# Shaping a nanobody against HapK

Our target is HapK, a REDY-like protein from Pseudomonadota. The site we care about has two parts: a helical surface with several hydrophobic side chains, and a neighbouring loop and strand that offer hydrogen bonds.

Here is the target sequence: MTTVIVLFNLKPGVSVADYERFARETDLPIVNKLPSVNHFEVLRSTGLLGGGNAPFQYIEILRLKSLEALGNDVSSDTMKRVAAEFRKLADNPQFILTESVGAQQ

And here is our starting nanobody: EVQLVESGGGLVQAGESLRLSCAASGSLPNVYSMGWYRQPPGKQREGVAAIIFGLFESYAESVKGRFAISKANAKNTVYLQMNSLRPEDTAVYYCKVDKPSADYWGQGTQVTVSS

Structure prediction before any mutation:
């Protein structure tokens, strides 16, 4: 089981409303129905707990069965279109591979 | 198995451009990532740019806006266009391909940027 964390800010000129409409209406529904995806969630940063600005506006959590399974799902025309829309909105997104430290039992 | 051959490195002056090529031989299905890493003199190897699942480009902050990664699918070749080069871009540049079975690295190509 693999979790991918995606970190990004919106591109200059992209509104929160436009991005979040895409997230609610396209990204979340489609990605959560992929066979490889156990859970997909999009989080908007509201600041640091101690005050000040967070380093990224958005954090995506993508919990996968495996990277191989995701690779199969994202080859579809539908996922290519979803990805193209995301590329118009997100500035240089960083994809971080993670494994759970606490799930060994 | 994938074999990777980098080319296009060399000596240039600050502000100039270079284009690196990475030709891949062998099968490329199920590739998670194709991209470039670099190792500056006396430093650890660091990521430069990658194409993720063939869908997204991701760049190190230090090269964003100056470097562009691309892929020619018909040639199994990944390119790194490096513009506005700086002395701190001096490094050995490595091509990398990630597959479910293993990671594959090229032998590296030297880029030297003089001031």
């Amino acid at each position: 089981m693999t979790t991918v964390i995606v970190l990004f800010n919106l591109k200059p000129g992209v509104s929160v409303a436009d991005y979040e409409r895409f997230a609610r209406e396209t990204d979340l529904p489609i990605v959560n129905k992929l066979p490889s995806v156990n859970h997909f969630e999009v989080l908007r940063s509201t600041g640091l707990l101690g005050g000040g600005n967070a380093p990224f506006q958005y954090i995506e959590i993508l919990r996968l069965k495996s990277l191989e399974a995701l690779g199969n799902d994202v080859s579809s025309d539908t996922m290519k279109r979803v990805a193209a829309e995301f590329r118009k909105l997100a500035d240089n997104p960083q994809f971080i591979l993670t494994e759970s430290v606490g799930a060994q039992q | 198995e994938v074999q990777l051959v980098e080319s296009g490195g060399g000596l240039v002056q600050a502000g100039e451009s270079l284009r690196l090529s990475c030709a891949a031989s062998g099968s490329l299905p199920n590739v998670y990532s194709m991209g470039w890493y670099r190792q500056p003199p006396g430093k650890q190897r660091e990521g430069v740019a990658a194409i993720i699942f063939g869908l997204f480009e991701s760049y190190a902050e230090s090269v964003k806006g100056r470097f562009a990664i691309s892929k020619a699918n018909a040639k199994n070749t990944v390119y790194l266009q490096m513009n506005s080069l700086r002395p701190e871009d001096t490094a050995v540049y490595y091509c990398k391909v990630d597959k479910p079975s293993a990671d594959y690295w090229g032998q590296g190509t030297q880029v030297t940027v003089s001031s």

We number sequentially along each chain, without an antibody numbering scheme. The target's helical surface runs from Leu67 to Arg87, and its loop and strand from Asp91 to Leu97. The binder's CDR2 spans both parts, with CDR1, CDR3 and framework Lys64 around it.

Every structure and outcome here is a computed view of the interface, not a laboratory measurement. Each round alters the best design so far, which we call the template.

## 1. Phe53Gly

We begin in CDR2, where Phe53 rests against the target's Leu70, Gly71 and Val74. With glycine there, predicted binding is greatly reduced. The variant has no reliable placement on the target, which suggests that the ring is an important hydrophobic anchor. We keep phenylalanine.

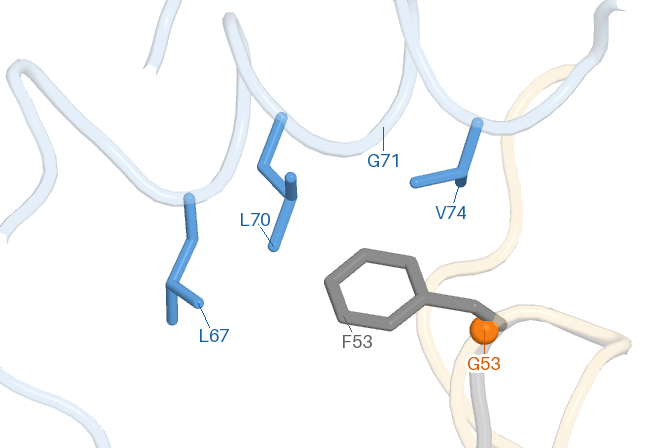
Phe53Gly is laid onto the earlier design's pose, with the old side chain gray, the new residue orange, and target Leu67, Leu70, Gly71 and Val74 blue. These views use one predicted model apiece and draw its polar contacts as dashes; the text goes by what most predictions agree on, which may be fewer bonds.

## 2. Leu28Met

Leu28, in CDR1, has no lasting contact with the target. Methionine in its place scores above the template, so we carry it forward. Met28 makes no stable contact either, but nearby Asn30 now touches the target's Glu68 and hydrogen-bonds to it. Perhaps the more flexible side chain lets CDR1 settle differently.

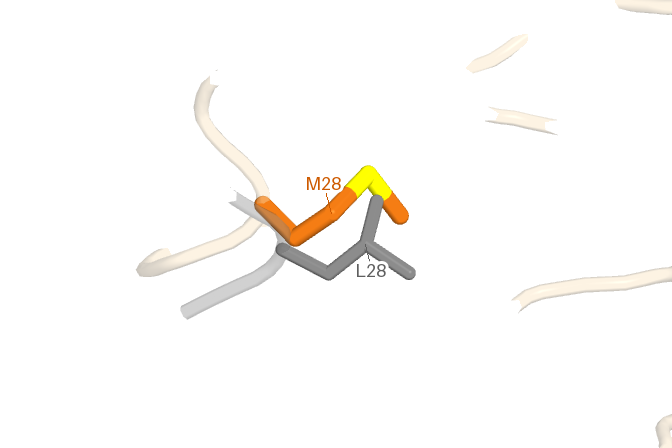
Leu28Met is shown with no target residue close enough to draw.

## 3. Glu57Ala and Asp98Asn

Glu57 in CDR2 only grazes the target's Asn92 and Pro93, while Asp98 in CDR3 has no regular partner. Predicted binding is improved, and both substitutions join the template.

Neither position gains a contact, and the binder's Ser58 loses its hydrogen bond to target Gln94, so contacts don't explain the gain. Removing negative charge may help, though we can't credit either substitution alone.

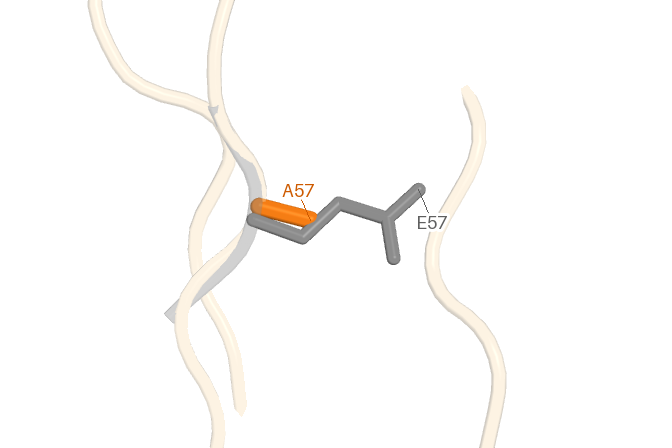
Glu57Ala appears with no target residue within drawing distance.

## 4. Phe53Leu and Ala57Glu

Phe53 covers the target's Leu70, Gly71 and Val74, and Ala57 brushes its Asn92 and Pro93. This pair scores below the template and is dropped.

Leucine keeps Leu70 and Val74 but misses Gly71, while glutamate stays peripheral and the binder's Ser58 regains its bond to target Gln94. Poorer coverage of the helix, the restored charge, or both could be responsible.

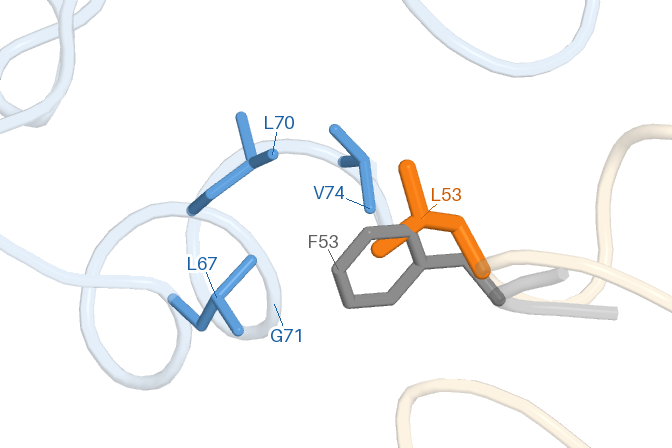
Phe53Leu is seen beside target Leu67, Leu70, Gly71 and Val74.

## 5. Tyr32Trp

In CDR1, Tyr32 leans on the target's Leu67. When it becomes tryptophan, predicted binding is sharply reduced, so tyrosine stays. Trp32 still touches Leu67, and the binder's Phe53 now reaches it too. The contacts offer no explanation, though the larger ring may fit awkwardly here.

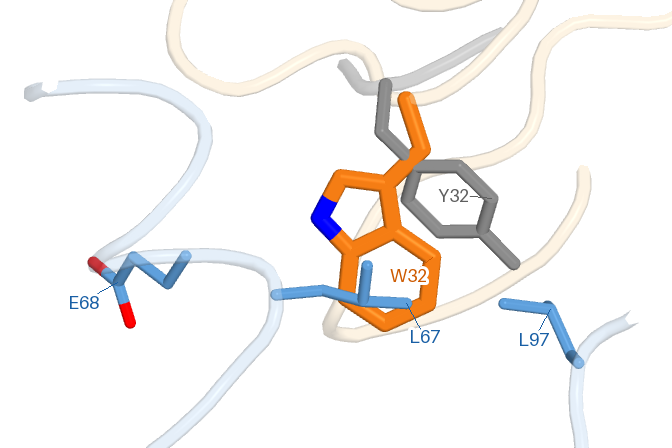
Tyr32Trp is shown with target Leu67, Glu68 and Leu97.

## 6. Tyr32Ile and Phe53Asn

Now two aromatics change together: Tyr32, on the target's Leu67, and Phe53, on its Leu70, Gly71 and Val74. The variant scores far below the template, and we discard it.

No dependable binding arrangement emerges. Polar asparagine probably suits this hydrophobic patch poorly, and isoleucine lacks tyrosine's reach, but we can't separate their effects.

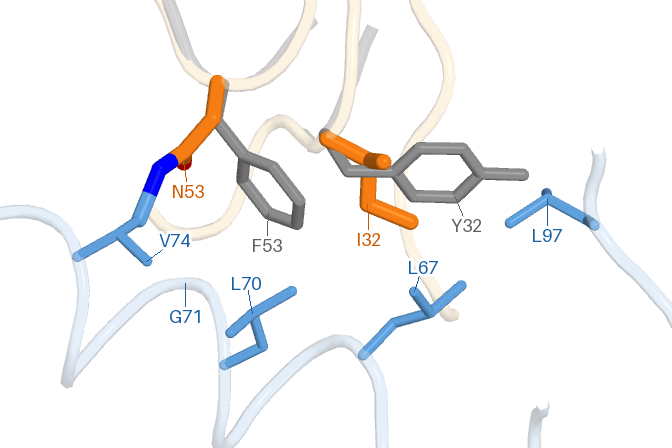
Phe53Asn and Tyr32Ile appear with target Leu67, Leu70, Gly71, Val74 and Leu97.

## 7. Ser58Thr

Ser58, in CDR2, hydrogen-bonds to the backbone of the target's Pro93. Threonine leaves predicted binding essentially unchanged, and the template keeps serine. Thr58 preserves that bond and adds one to target Gln94. The shared hydroxyl seems to be enough, with no evident benefit from the added bond.

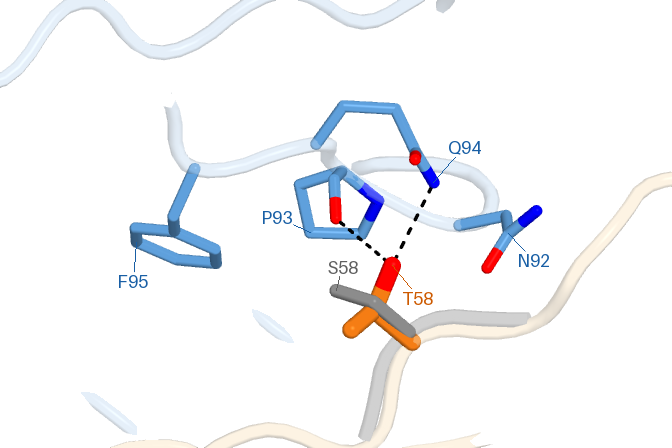
Ser58Thr sits beside target Asn92, Pro93, Gln94 and Phe95.

## 8. Phe56Met and Tyr59Ser

Within CDR2, Phe56 nestles among the target's Ala83, Phe86, Arg87 and Phe95. Tyr59 lies against target Asn92 and makes a backbone hydrogen bond to it. Predicted binding is reduced, so neither substitution is kept.

Met56 loses Ala83. Ser59 hydrogen-bonds to Asn92 and Gln94 on the target, and the binder's Ser58 also bonds to Gln94. The new polar contacts apparently can't make up for lost aromatic packing.

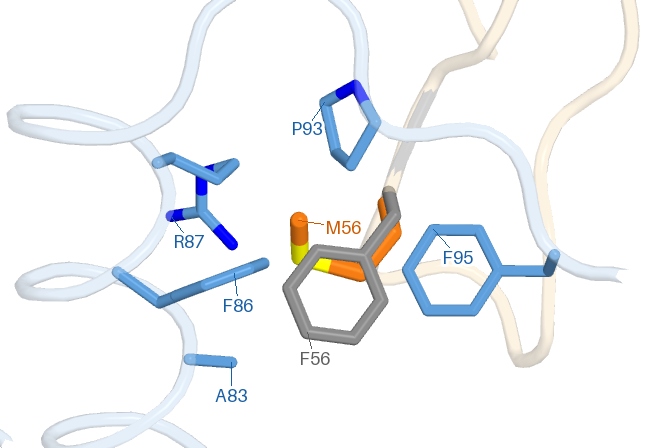
Phe56Met is shown among target Ala83, Phe86, Arg87, Pro93 and Phe95.

## 9. Asn30Thr and Phe53Leu

Asn30 in CDR1 touches the target's Glu68, while Phe53 lies over its Leu70, Gly71 and Val74. Together these substitutions score far below the template, which stands.

Thr30 lets go of Glu68 and Leu53 holds only Leu70, although the binder's Ser58 picks up target Gln94. Thinner contact along the helix is the likely cost.

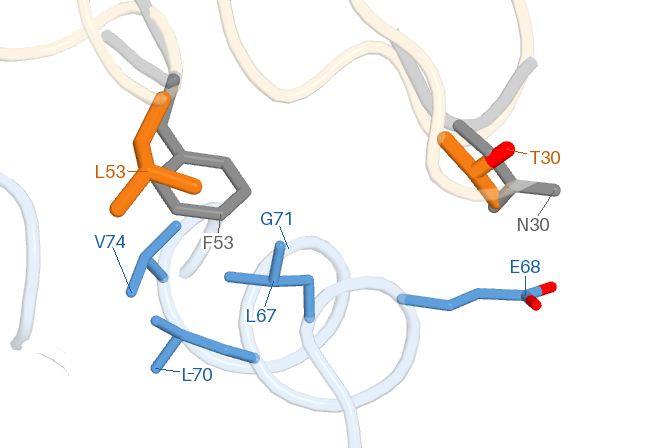
Phe53Leu and Asn30Thr are seen with target Leu67, Glu68, Leu70, Gly71 and Val74.

## 10. Ile52Leu and Tyr59Phe

In CDR2, Ile52 meets the target's Phe95, and Tyr59 meets its Asn92. Here predicted binding is reduced, and we keep the template.

Both contacts survive, and Phe59 adds a backbone hydrogen bond to target Gln94, so the loss isn't visible in the contacts. Altered branching at 52 or the missing hydroxyl at 59 might matter.

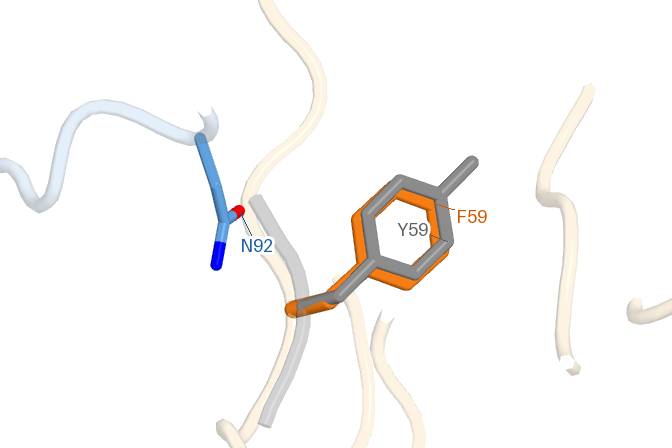
Tyr59Phe appears next to target Asn92.

## 11. Leu55Asp

Leu55, in CDR2, sits against the target's Val74 and Ala83, with a backbone hydrogen bond to its Arg87. Aspartate scores far below the template and is set aside.

Asp55 forms a salt bridge with Arg87 but loses Val74 and the backbone bond. Elsewhere, binder Ser58 gains target Gln94, and binder Pro100 gains target Leu67. Putting a charge on a hydrophobic surface probably costs more than all this returns.

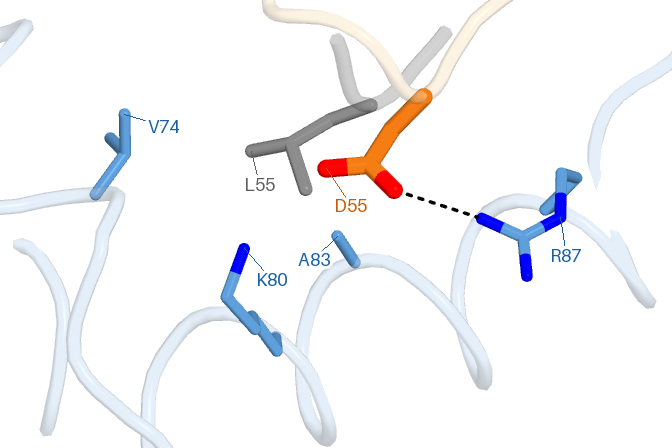
Leu55Asp is shown with target Val74, Lys80, Ala83 and Arg87.

## 12. Tyr32His and Tyr59Phe

These tyrosines serve different parts of the site, Tyr32 at the target's Leu67 and Tyr59 at its Asn92. With both replaced, predicted binding is reduced, and the template stays.

His32 retains Leu67, and Phe59 retains Asn92 while adding a backbone bond to target Gln94. However, the binder's Asn30 slips off target Glu68. A shifted CDR1 could be responsible, as could the lost hydroxyl at 59.

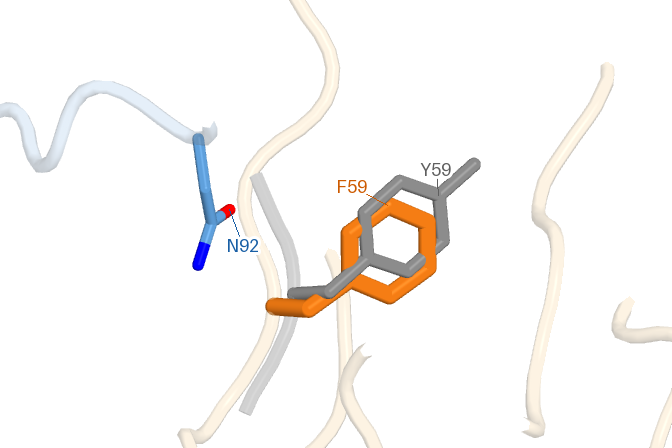
Tyr59Phe is drawn alongside target Asn92.

## 13. Pro29Lys and Gly54Asp

Neither Pro29 in CDR1 nor Gly54 in CDR2 consistently touches the target. This pair scores above the template and takes its place.

The new residues make no lasting target contacts either, leaving the reason open. Replacing proline and glycine changes backbone freedom, so either might help position the neighbouring interface residues.

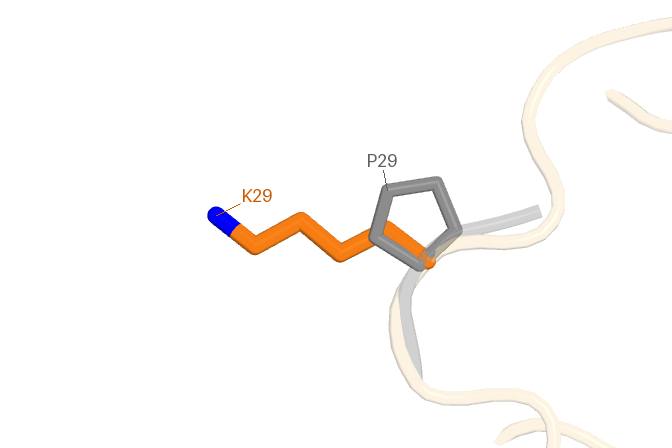
Pro29Lys is shown with no target residue near enough to include.

## 14. Asn30Gln and Leu55Phe

Asn30 touches the target's Glu68. Leu55 now lies against target Val74, Lys80 and Ala83, with its backbone bond to Arg87. Enlarging both leaves predicted binding greatly reduced, so we keep neither.

Gln30 still reaches Glu68. Phe55 trades Val74 and Lys80 for packing against the target's Ala84 and Arg87, and binder Phe53 loses target Gly71. The bulky ring may be unsettling CDR2, though glutamine could contribute.

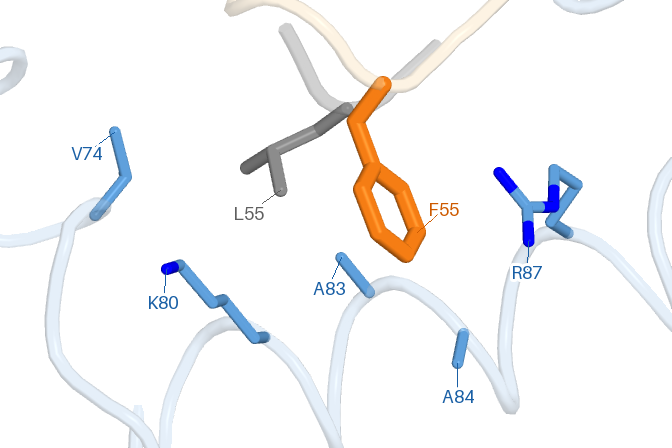
Leu55Phe appears among target Val74, Lys80, Ala83, Ala84 and Arg87.

## 15. Leu55Met and Ser58Ala

Leu55 contacts the target's Val74, Lys80 and Ala83, while Ser58 bonds to the backbone of its Pro93. The result scores far below the template and goes no further.

Met55 loses Lys80, and Ala58, having no hydroxyl, merely skims the target's loop. Losing the Pro93 bond, leucine's shape, or both could account for the drop.

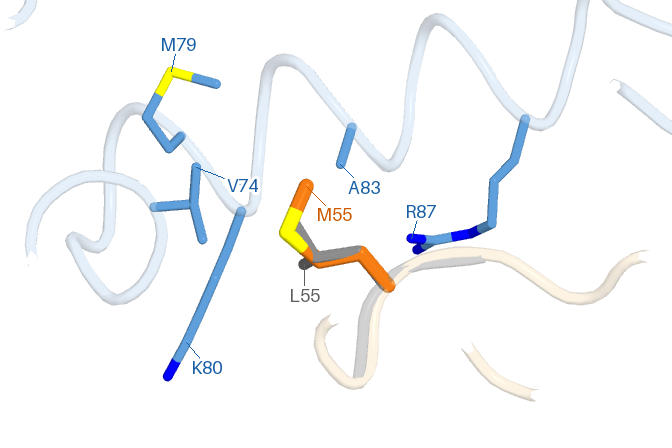
Leu55Met is seen with target Val74, Met79, Lys80, Ala83 and Arg87.

## 16. Ala57Pro and Ser58Lys

Ala57 lightly touches the target's Asn92 and Pro93, right beside Ser58 and its bond to Pro93. Predicted binding is strongly reduced, and the template holds.

Pro57 just grazes target Arg87, and Lys58 fails to make the Pro93 bond. The binder's Tyr59 also loses its packing on target Asn92 and its backbone bond to Gln94. A rigid proline, a long lysine, or the two together probably pull this segment out of alignment.

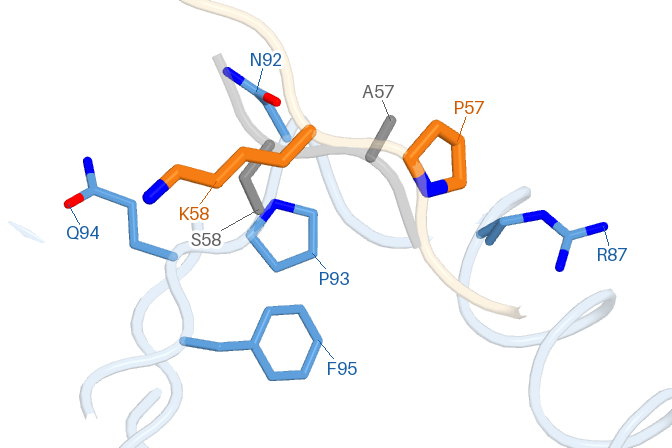
Ser58Lys and Ala57Pro are shown with target Arg87, Asn92, Pro93, Gln94 and Phe95.

## 17. Asn30Ala

Asn30, in CDR1, rests against the target's Glu68. With alanine, predicted binding is about unchanged, and we retain asparagine. Ala30 still touches Glu68, suggesting that this contact doesn't need the amide.

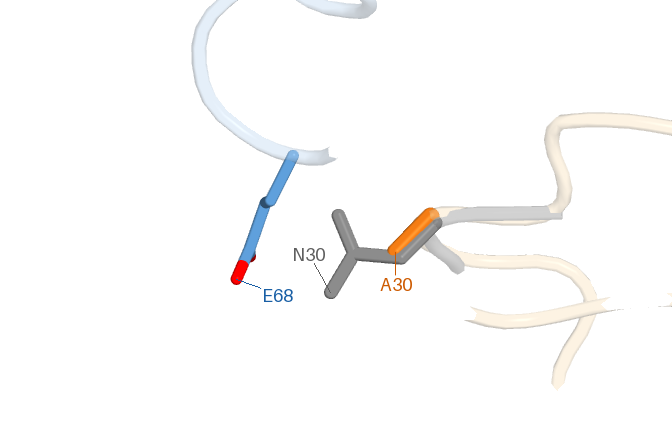
Asn30Ala appears beside target Glu68.

## What the predictions favor

Our best design is the template from round 13, carrying Leu28Met, Pro29Lys, Gly54Asp, Glu57Ala and Asp98Asn. Its predicted binding is greatly improved over the start, and its interface is modelled with confidence.

Here is its sequence: EVQLVESGGGLVQAGESLRLSCAASGSMKNVYSMGWYRQPPGKQREGVAAIIFDLFASYAESVKGRFAISKANAKNTVYLQMNSLRPEDTAVYYCKVNKPSADYWGQGTQVTVSS

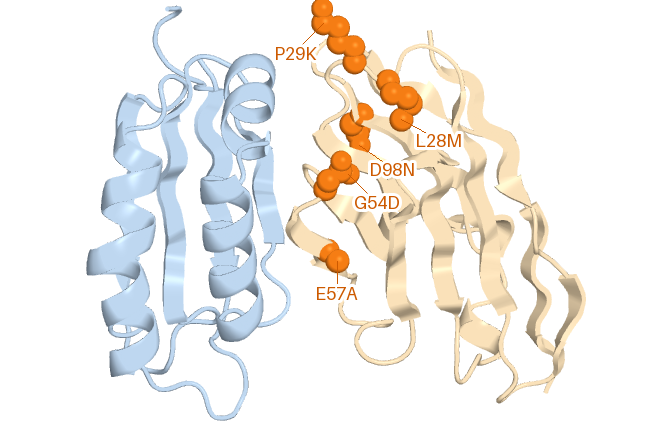
The whole final complex shows the target in pale blue and the binder in pale orange, with side chains that differ from the start as orange spheres.

So what does HapK want? The predictions favor a hydrophobic CDR2 core. That means an aromatic Phe53 over the target's Leu67, Leu70, Gly71 and Val74, and a branched, aliphatic Leu55 against its Val74, Lys80 and Ala83. Beside them, the binder's Phe56 lies among target Ala83, Phe86, Arg87 and Phe95, and its Ile52 also meets Phe95. In CDR1, tyrosine is preferred at 32, against target Leu67.

Along the target's loop and strand, they favor a small hydroxyl side chain at binder position 58, serine or threonine, bonded to the Pro93 backbone, with Tyr59 beside target Asn92. The preferences at 52, 56 and 59 rest on paired substitutions, so they are less certain. The binder's Lys64 keeps a salt bridge to target Asp91, but its importance is untested.

The predictions argue against removing the ring at binder position 53, enlarging the ring at 32, or putting aspartate at 55, and extra polar contacts don't appear to repay lost packing. They favor preserving this core and exploring the surrounding loop positions that make little or no contact with the target.